The target is a putative PKHD-type hydroxylase, or possibly one domain of it. Its binding site combines an exposed strand with neighboring strands and loops that carry both aromatic and charged side chains.

Target sequence: MKAIWQMWAQALNQESINKIITECELYDPVEASTGFNLGIKEKAVRSSTVRWINKNDKDSKFIHDLIYHYAVEANRNAFGVDISYLSDIQYTIYDAKEAGHYGWHFDTFWDNDTTTTDRKLSVTIQLSDGNKDYEGGEFELDPQYEQPNQEDLRSLGTVLVFPSPIRHRVKPVTKGVRKSLVAWVEGPKWK

Starting minibinder, 65 residues: MSEEPTAKLRVKGHIIEIKADGYWYLDGIPFTKNELKEALAKLGISEFTIEHILRELIFLYRQLR

Computed backbone of the complex, before any changes:
Amino acid sequence: MKAIWQMWAQALNQESINKIITECELYDPVEASTGFNLGIKEKAVRSSTVRWINKNDKDSKFIHDLIYHYAVEANRNAFGVDISYLSDIQYTIYDAKEAGHYGWHFDTFWDNDTTTTDRKLSVTIQLSDGNKDYEGGEFELDPQYEQPNQEDLRSLGTVLVFPSPIRHRVKPVTKGVRKSLVAWVEGPKWK
Amino acid sequence: MSEEPTAKLRVKGHIIEIKADGYWYLDGIPFTKNELKEALAKLGISEFTIEHILRELIFLYRQLR
């Protein structure tokens, strides 16, 4: 079976990561919580804090350019899908204090403000050290596929690219704080 | 009744929800989409962030259904 992801382990150095975090922290935080009301207690499906990064801001554009570079490279190496532009960038925090997690989902999304493109590729960048800064918080793709090596994937500065229709999750963070960039590259509608 | 989806965003201490009745809720008060945008702008939230909040709530709500 051919791998359905591309990974660059520890691609970013500490200086780049610090620059990214400093810029992202200038944006408004939004706490996200989803789940089900089960009558007895609420079952949480997602708990995270996000900041949306404006790719058109001159001070943030370097984040866009960095992410898009890896998306284009991954697409050339493995996916060969039609891509047009990077649409959204999130700086995402999973904190153990709020049982930070995101259950099984896929990233394909119909934007009510646009109907001409779909999410094609999802990009993640590890901004915290999963061997030092937090426990739990494992990223998993759909279990029918071979998984990226977890030690590499949770290492500081690792970049992962995968097709947006592939379902995935972040398991609960049980200690500390998991920080990441998440972004989406869009293109023509899936056929 | 026993399994009702919930999707909430909290920004600057305020809770925003979308519910099956088609209204957007800000701290439990129902608004139309445009009224919510105006209310959030008055709270000092940028137009860029407001647009992403609206899109994210729709995405999250659909994800649970």
């Amino acid at each position: 079976m051919k791998a359905i992801w591309q990974m660059w382990a520890q691609a970013l150095n500490q200086e780049s990561i610090n620059k990214i975090i400093t810029e992202c922290e200038l944006y408004d935080p939004v706490e996200a919580s989803t789940g089900f009301n089960l009558g007895i207690k609420e079952k949480a499906v997602r708990s995270s804090t996000v900041r949306w990064i404006n790719k058109n801001d001159k001070d943030s554009k370097f984040i866009h350019d960095l992410i898009y570079h890896y998306a284009v490279e991954a697409n050339r190496n493995a996916f060969g899908v039609d891509i047009s532009y990077l649409s959204d960038i999130q700086y995402t925090i999973y904190d153990a204090k709020e049982a930070g997690h995101y259950g099984w989902h896929f990233d394909t999304f119909w934007d009510n403000d646009t109907t001409t493109t779909d999410r094609k590729l999802s990009v993640t960048i590890q901004l915290s050290d999963g061997n030092k800064d937090y426990e739990g918080g494992e990223f998993e793709l759909d279990p029918q596929y071979e998984q990226p090596n977890q030690e590499d994937l949770r290492s500081l500065g690792t970049v992962l690219v995968f097709p947006s229709p592939i379902r995935h999750r972040v398991k609960p963070v049980t200690k500390g704080v998991r920080k990441s960039l998440v972004a989406w590259v869009e293109g023509p509608k899936w056929k | 009744m026993s399994e009702e989806p919930t999707a909430k965003l909290r920004v600057k201490g305020h809770i925003i929800e979308i519910k099956a009745d088609g209204y957007w809720y800000l701290d439990g008060i129902p608004f139309t989409k445009n009224e919510l945008k105006e209310a959030l702008a008055k709270l000092g939230i940028s137009e860029f962030t407001i647009e992403h909040i609206l899109r994210e709530l729709i995405f999250l709500y659909r994800q649970l259904r």

The binder lays its first strand along target residues Glu31 to Gly35, while its second helix runs from target Trp52 toward Phe109. All structures here are computed, as is every verdict on whether binding rises, falls or holds. Each trial mutates the working design, the best binder so far, and its mutations are carried forward only if it does better.

## Trial 1

Which way do P30R, F59H and L64V shift predicted affinity? Upward, and all three enter the working design. Binder His59 still rests on target Phe109 but loses the contact phenylalanine made with Asp107. Binder Val64 only grazes target Thr34 and Gly35, where leucine reached Phe36 and Val45. Binder position 30 makes no lasting contact either way, so the contacts leave this gain unexplained.

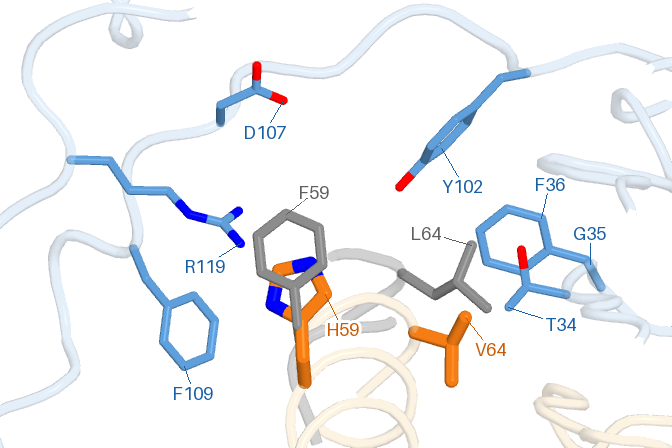
F59H and L64V near target Thr34, Gly35 and Phe109, with old side chains gray, new ones orange and target residues blue. The close-ups each come from a single predicted structure, whose polar contacts are dashed; the text goes by what most predictions agree on, which may be fewer bonds.

## Trial 2

Suppose A7V, L9Q and E56Y are introduced: what happens to binding? It is predicted to weaken sharply, with no reliable bound arrangement. Binder Ala7 had only a marginal contact, but Leu9 lay against target Val30 and Ala32, and Glu56 formed a salt bridge with target Arg46. A polar group on that greasy patch and the loss of a charge pair are both plausible causes.

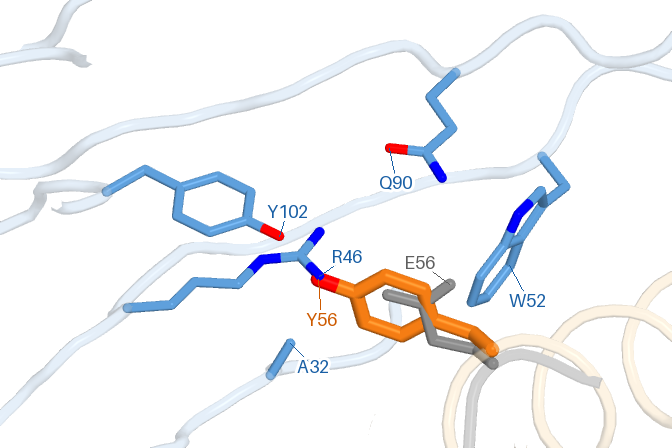
E56Y laid onto the earlier pose, near target Arg46, Trp52 and Gln90.

## Trial 3

Should T6V and V11Y go into affinity maturation? They look optional: predicted binding is about the same, so the working design stands. Binder Val6 keeps the backbone pairing with target Gly35 and adds a hydrogen bond involving the backbone with Thr34. Binder Tyr11 retains target Val30 and hydrogen-bonds to Asp28. Lost packing by binder Phe48 and Ile53 may offset these additions.

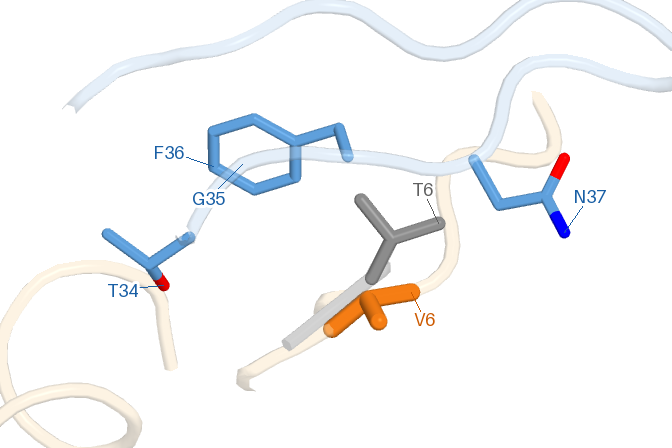
T6V beside target Thr34, Gly35 and Phe36.

## Trial 4

Do I53Y, E56I and R62I compromise predicted binding? Yes, severely, and no dependable pose emerges. Binder Arg62 had no stable contact to lose. Tyrosine may crowd the spot where binder Ile53 met target Val30, and isoleucine at 56 cannot balance the charge of target Arg46.

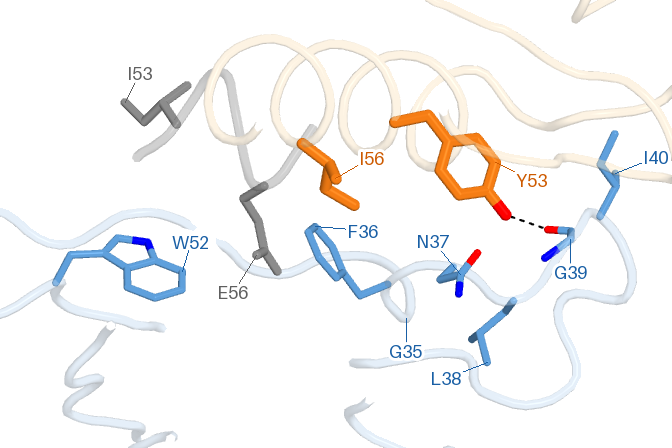
E56I and I53Y, shown with target Gly35 to Ile40 and Trp52.

## Trial 5

Would S2E, F48Q and Q63N loosen the binder's hold? Yes, the modelled hold is far weaker. Binder Phe48 covered target Tyr27, Trp52, Ile53 and Asn54, whereas glutamine keeps only Asn54. Binder Glu2 loses a faint contact, and Asn63 gains a hydrogen bond to the backbone of target Phe106. Losing a large nonpolar side chain at 48 is the likeliest cost.

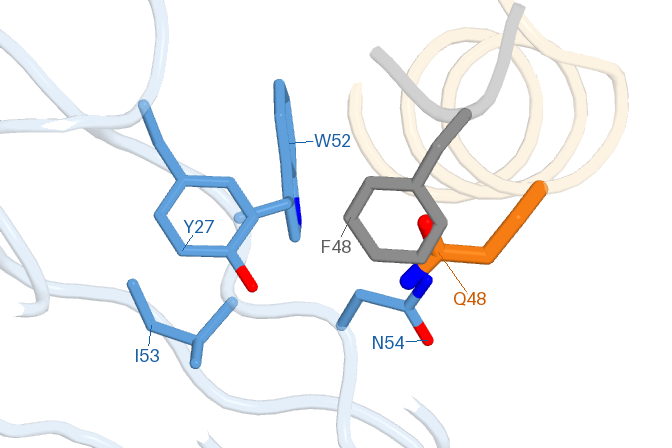
F48Q near target Tyr27, Trp52, Ile53 and Asn54.

## Trial 6

In which direction do K8L, G44E and R62M move affinity? Downward, by prediction. Binder Leu8 preserves the backbone pairing with target Ser33 and leans on it too. Binder Glu44 loses glycine's slight contact with target Asp28, and Met62 just brushes target Trp110. These small changes explain little, though all three mutations make the binder more negative, which may suit the site's acidic residues poorly.

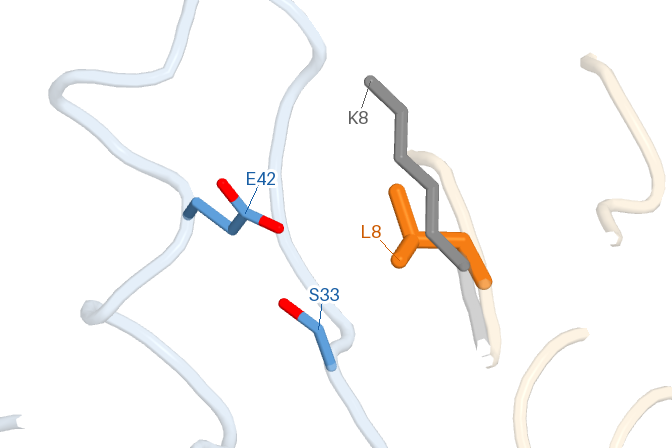
K8L beside target Ser33 and Glu42.

## Trial 7

What would P5R and H52F do to binding? It is expected to weaken greatly. Yet binder Arg5 gains packing on target Phe36, and binder Phe52 touches target Asp88 as well as Trp52. Unlike histidine, phenylalanine offers that carboxylate no hydrogen bond, and removing proline may loosen the binder's opening loop. Binder Arg55 also pairs with target Glu186 but comes close to the like charge of Arg119.

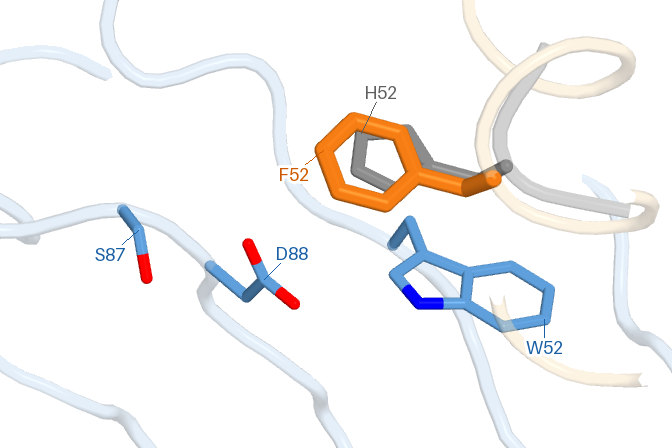
H52F near target Trp52, Ser87 and Asp88.

## Trial 8

Do K8R, V11Y and L60M merit a place in affinity maturation? Yes, they are predicted to boost binding, and all join the working design. Binder Arg8 keeps its pairing with target Ser33 and reaches Leu38, while Tyr11 again hydrogen-bonds to target Asp28. Binder Leu60 rested on target Thr34; the longer, more flexible methionine adds Ala32, Arg46 and a hydrogen bond involving the backbone with Thr34. This fuller fit may help, though no mutation is tested alone.

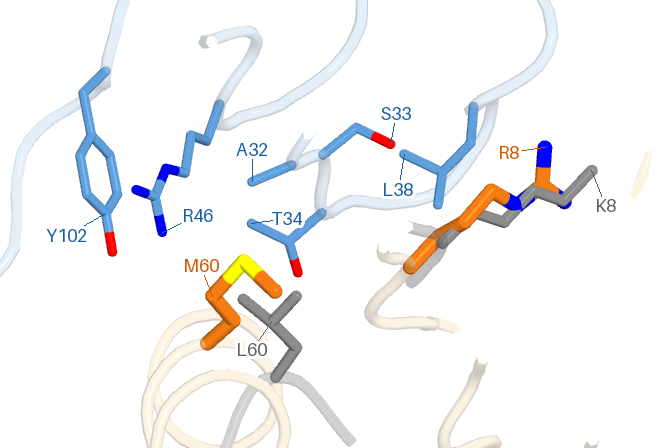
L60M and K8R near target Ala32, Thr34, Leu38 and Arg46.

## Trial 9

Is binding compromised by E56V, I58V and H59K? Yes, badly in the prediction, which finds no convincing placement. Binder Glu56 had engaged target Arg46, Trp52 and Gln90, and binder His59 had by now formed hydrogen bonds to the backbone of target Phe106 and Asp107. Valine cannot supply the charge, and lysine probably cannot mimic the ring's geometry. Binder Ile58 had no persistent contact.

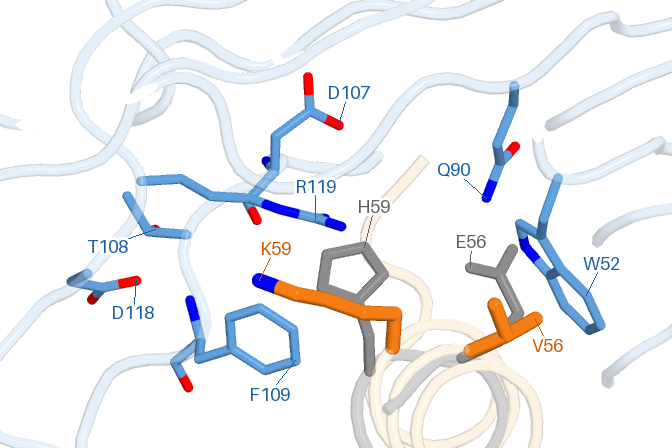
H59K and E56V laid onto the earlier pose, near target Trp52, Gln90, Asp107 and Phe109.

## Trial 10

Are E3P, K12R and Q63E likely to weaken the grip? Yes, the computed loss is large and the pose uncertain. Binder Glu3 scarcely met the target, and arginine could in principle preserve the salt bridge from binder Lys12 to target Asp28. Binder Gln63, however, hydrogen-bonded to the backbone of target Phe106. Glutamate cannot donate such a bond, making it a reasonable suspect.

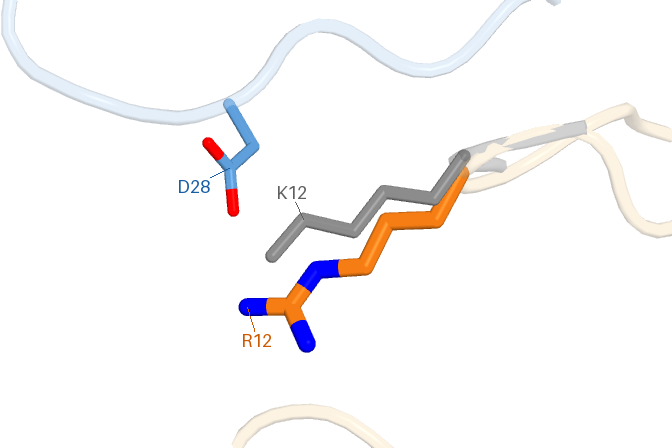
K12R laid onto the earlier pose, beside target Asp28.

## Trial 11

Where do E3V, E56W and R62M take predicted affinity? Steeply down, and the binder shifts position. Binder Trp56 lies against target Ala32 and Trp52 but gives up the bonds to Arg46 and Gln90. Binder Met62 still touches target Asp111, without arginine's hydrogen bonds to the backbone of that loop. Binder position 3 remains peripheral. Extra nonpolar bulk seems a poor substitute for these polar links.

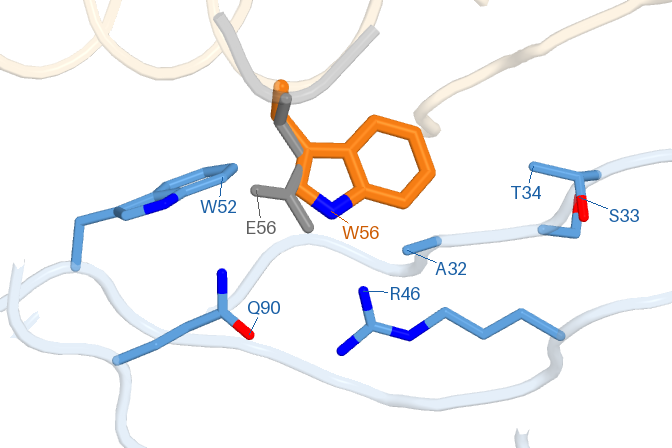
E56W among target Ala32, Arg46, Trp52 and Gln90.

## Trial 12

If T6Y, A7N and F48M are introduced, how does binding respond? Little change is predicted, and they are left out. Binder Tyr6 trades target Leu38 for packing across Ser33 to Phe36 and Glu42, while binder Asn7 hydrogen-bonds to target Thr34. Binder Met48 keeps target Asn54 but leaves Trp52. Gains along the strand may balance losses at the helix.

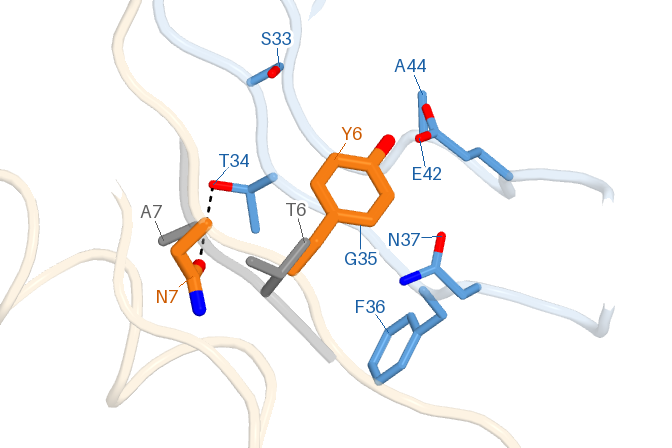
T6Y and A7N along target Ser33 to Phe36, with Glu42.

## Trial 13

Should T6V and L54V advance to affinity maturation? Yes, modelled binding improves, and both enter the working design. Binder Val6 reproduces threonine's contacts with target Thr34, Gly35 and Leu38, and binder position 54 stays off the interface. Binder Ile58 newly meets target Phe109, perhaps through a small helix adjustment. T6V gave no net gain in trial 3, so L54V or the changed background may matter.

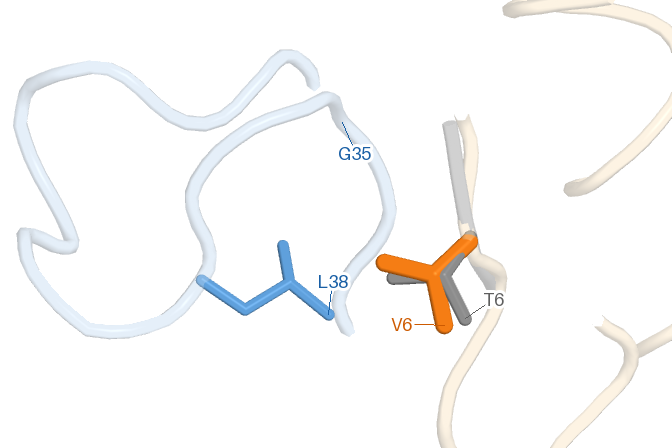
T6V beside target Gly35 and Leu38.

## Trial 14

Do H52A and V64T impair binding? Yes, by a large predicted margin. Binder Ala52 still touches target Trp52 but loses histidine's hydrogen bond to Asp88. Binder Val64 had settled against target Thr34, Gly35, Phe36 and Val45, whereas threonine only skims the first two. Its hydroxyl probably suits this largely nonpolar patch poorly, and either mutation could account for the drop.

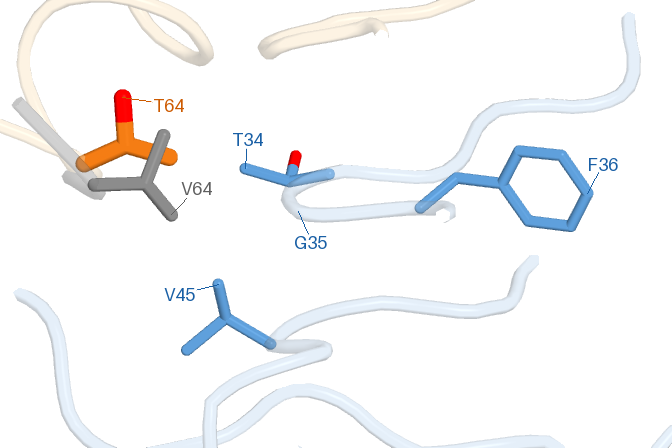
V64T near target Thr34, Gly35, Phe36 and Val45.

## Trial 15

Would R8I, R10L and F48I put the binder's hold at risk? Yes, it is expected to slacken considerably. The strand pairing with target Glu31 and Ser33 survives, and binder Ile8 still reaches target Leu38. But binder Leu10 loses arginine's salt bridge to target Glu31, and Ile48 no longer holds target Trp52 or Asn54. Backbone pairing apparently cannot make up for these side chains.

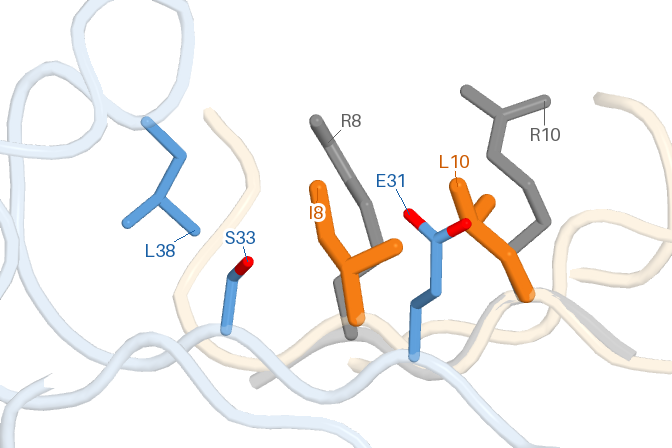
R8I and R10L near target Glu31, Ser33 and Leu38.

## Trial 16

Which way does affinity go with R8F and H59M? The prediction is downward. Binder Phe8 exchanges target Leu38 for packing on Ser33 and Glu42. Binder Met59 spreads over target Asp107, Thr108 and Phe109 but forfeits histidine's hydrogen bonds to the loop backbone. Those bonds may be worth more than the added packing, although bonds to target Thr34 disappear too.

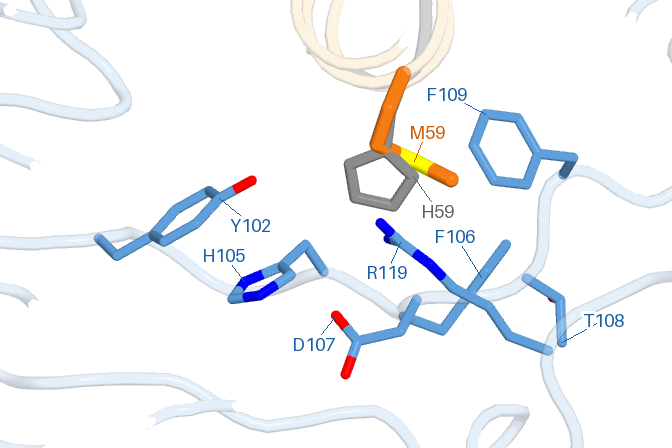
H59M against target Phe106, Asp107, Thr108 and Phe109.

## Trial 17

Suppose L36V, F48I and I53L are made: what becomes of binding? It is predicted to weaken. Binder position 36 stays clear of the target, and binder Leu53 adds target Val30 to its Trp52 contact. Binder Ile48 again loses target Trp52 and Asn54, suggesting that a short, branched side chain lacks the reach needed here.

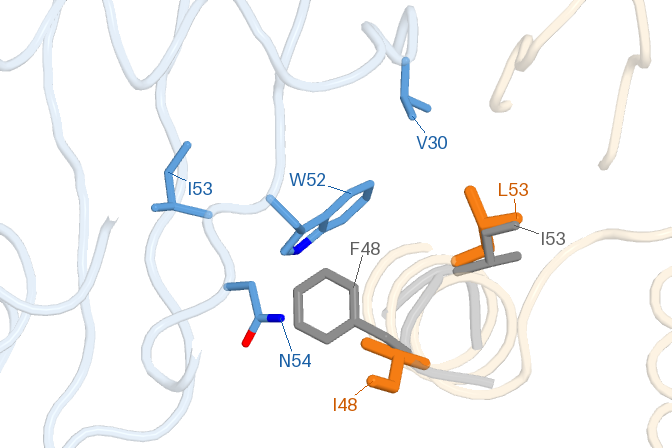
I53L and F48I near target Val30, Trp52 and Asn54.

## Which design is best overall?

The design from trial 13 is best, carrying T6V, K8R, V11Y, P30R, L54V, F59H, L60M and L64V. Its predicted binding is far better than the starting binder's, and its interface is modelled with confidence.

Final sequence: MSEEPVARLRYKGHIIEIKADGYWYLDGIRFTKNELKEALAKLGISEFTIEHIVRELIHMYRQVR

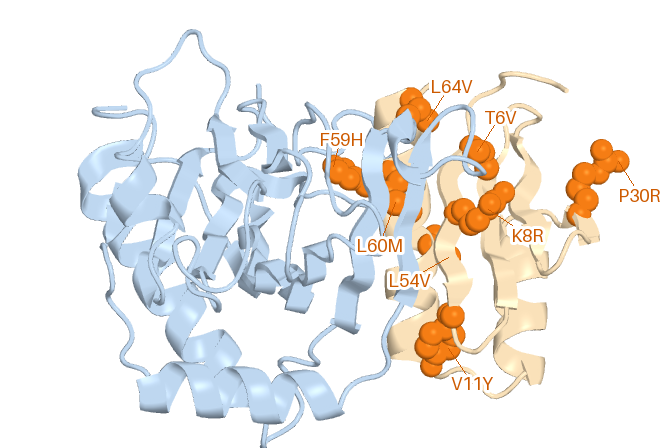
The final complex, with the target pale blue, the binder pale orange and side chains that differ from the start as orange spheres.

## What does this target want from a binder?

Since mutations came in groups, the preferences at single positions are inferences. The predictions favor a binder strand paired through positions 6, 8 and 10 with target Gly35, Ser33 and Glu31. Along it, they favor nonpolar Leu9 over target Val30 and Ala32, positive Arg10 facing target Glu31, and Tyr11 and Lys12 beside target Asp28. Binder position 6 accepts threonine, valine or tyrosine, while 8 fares best with arginine.

On the binder's helix, the predictions favor Glu56 opposite target Arg46; every trial replacing it fares far worse. They also favor polar side chains able to donate hydrogen bonds: binder His52 toward target Asp88, and binder His59, Arg62 and Gln63 toward the target loop from Phe106 to Asp111. Nonpolar packing comes from binder Phe48 and Ile53 on target Trp52, Met60 between target Ala32, Thr34 and Arg46, and Val64 near target Phe36 and Val45.

The modelled results argue against trading those charge pairs and hydrogen bonds for hydrophobic bulk, putting polar groups at binder positions 9 or 64, or using glutamine or isoleucine at 48, where methionine appears tolerable.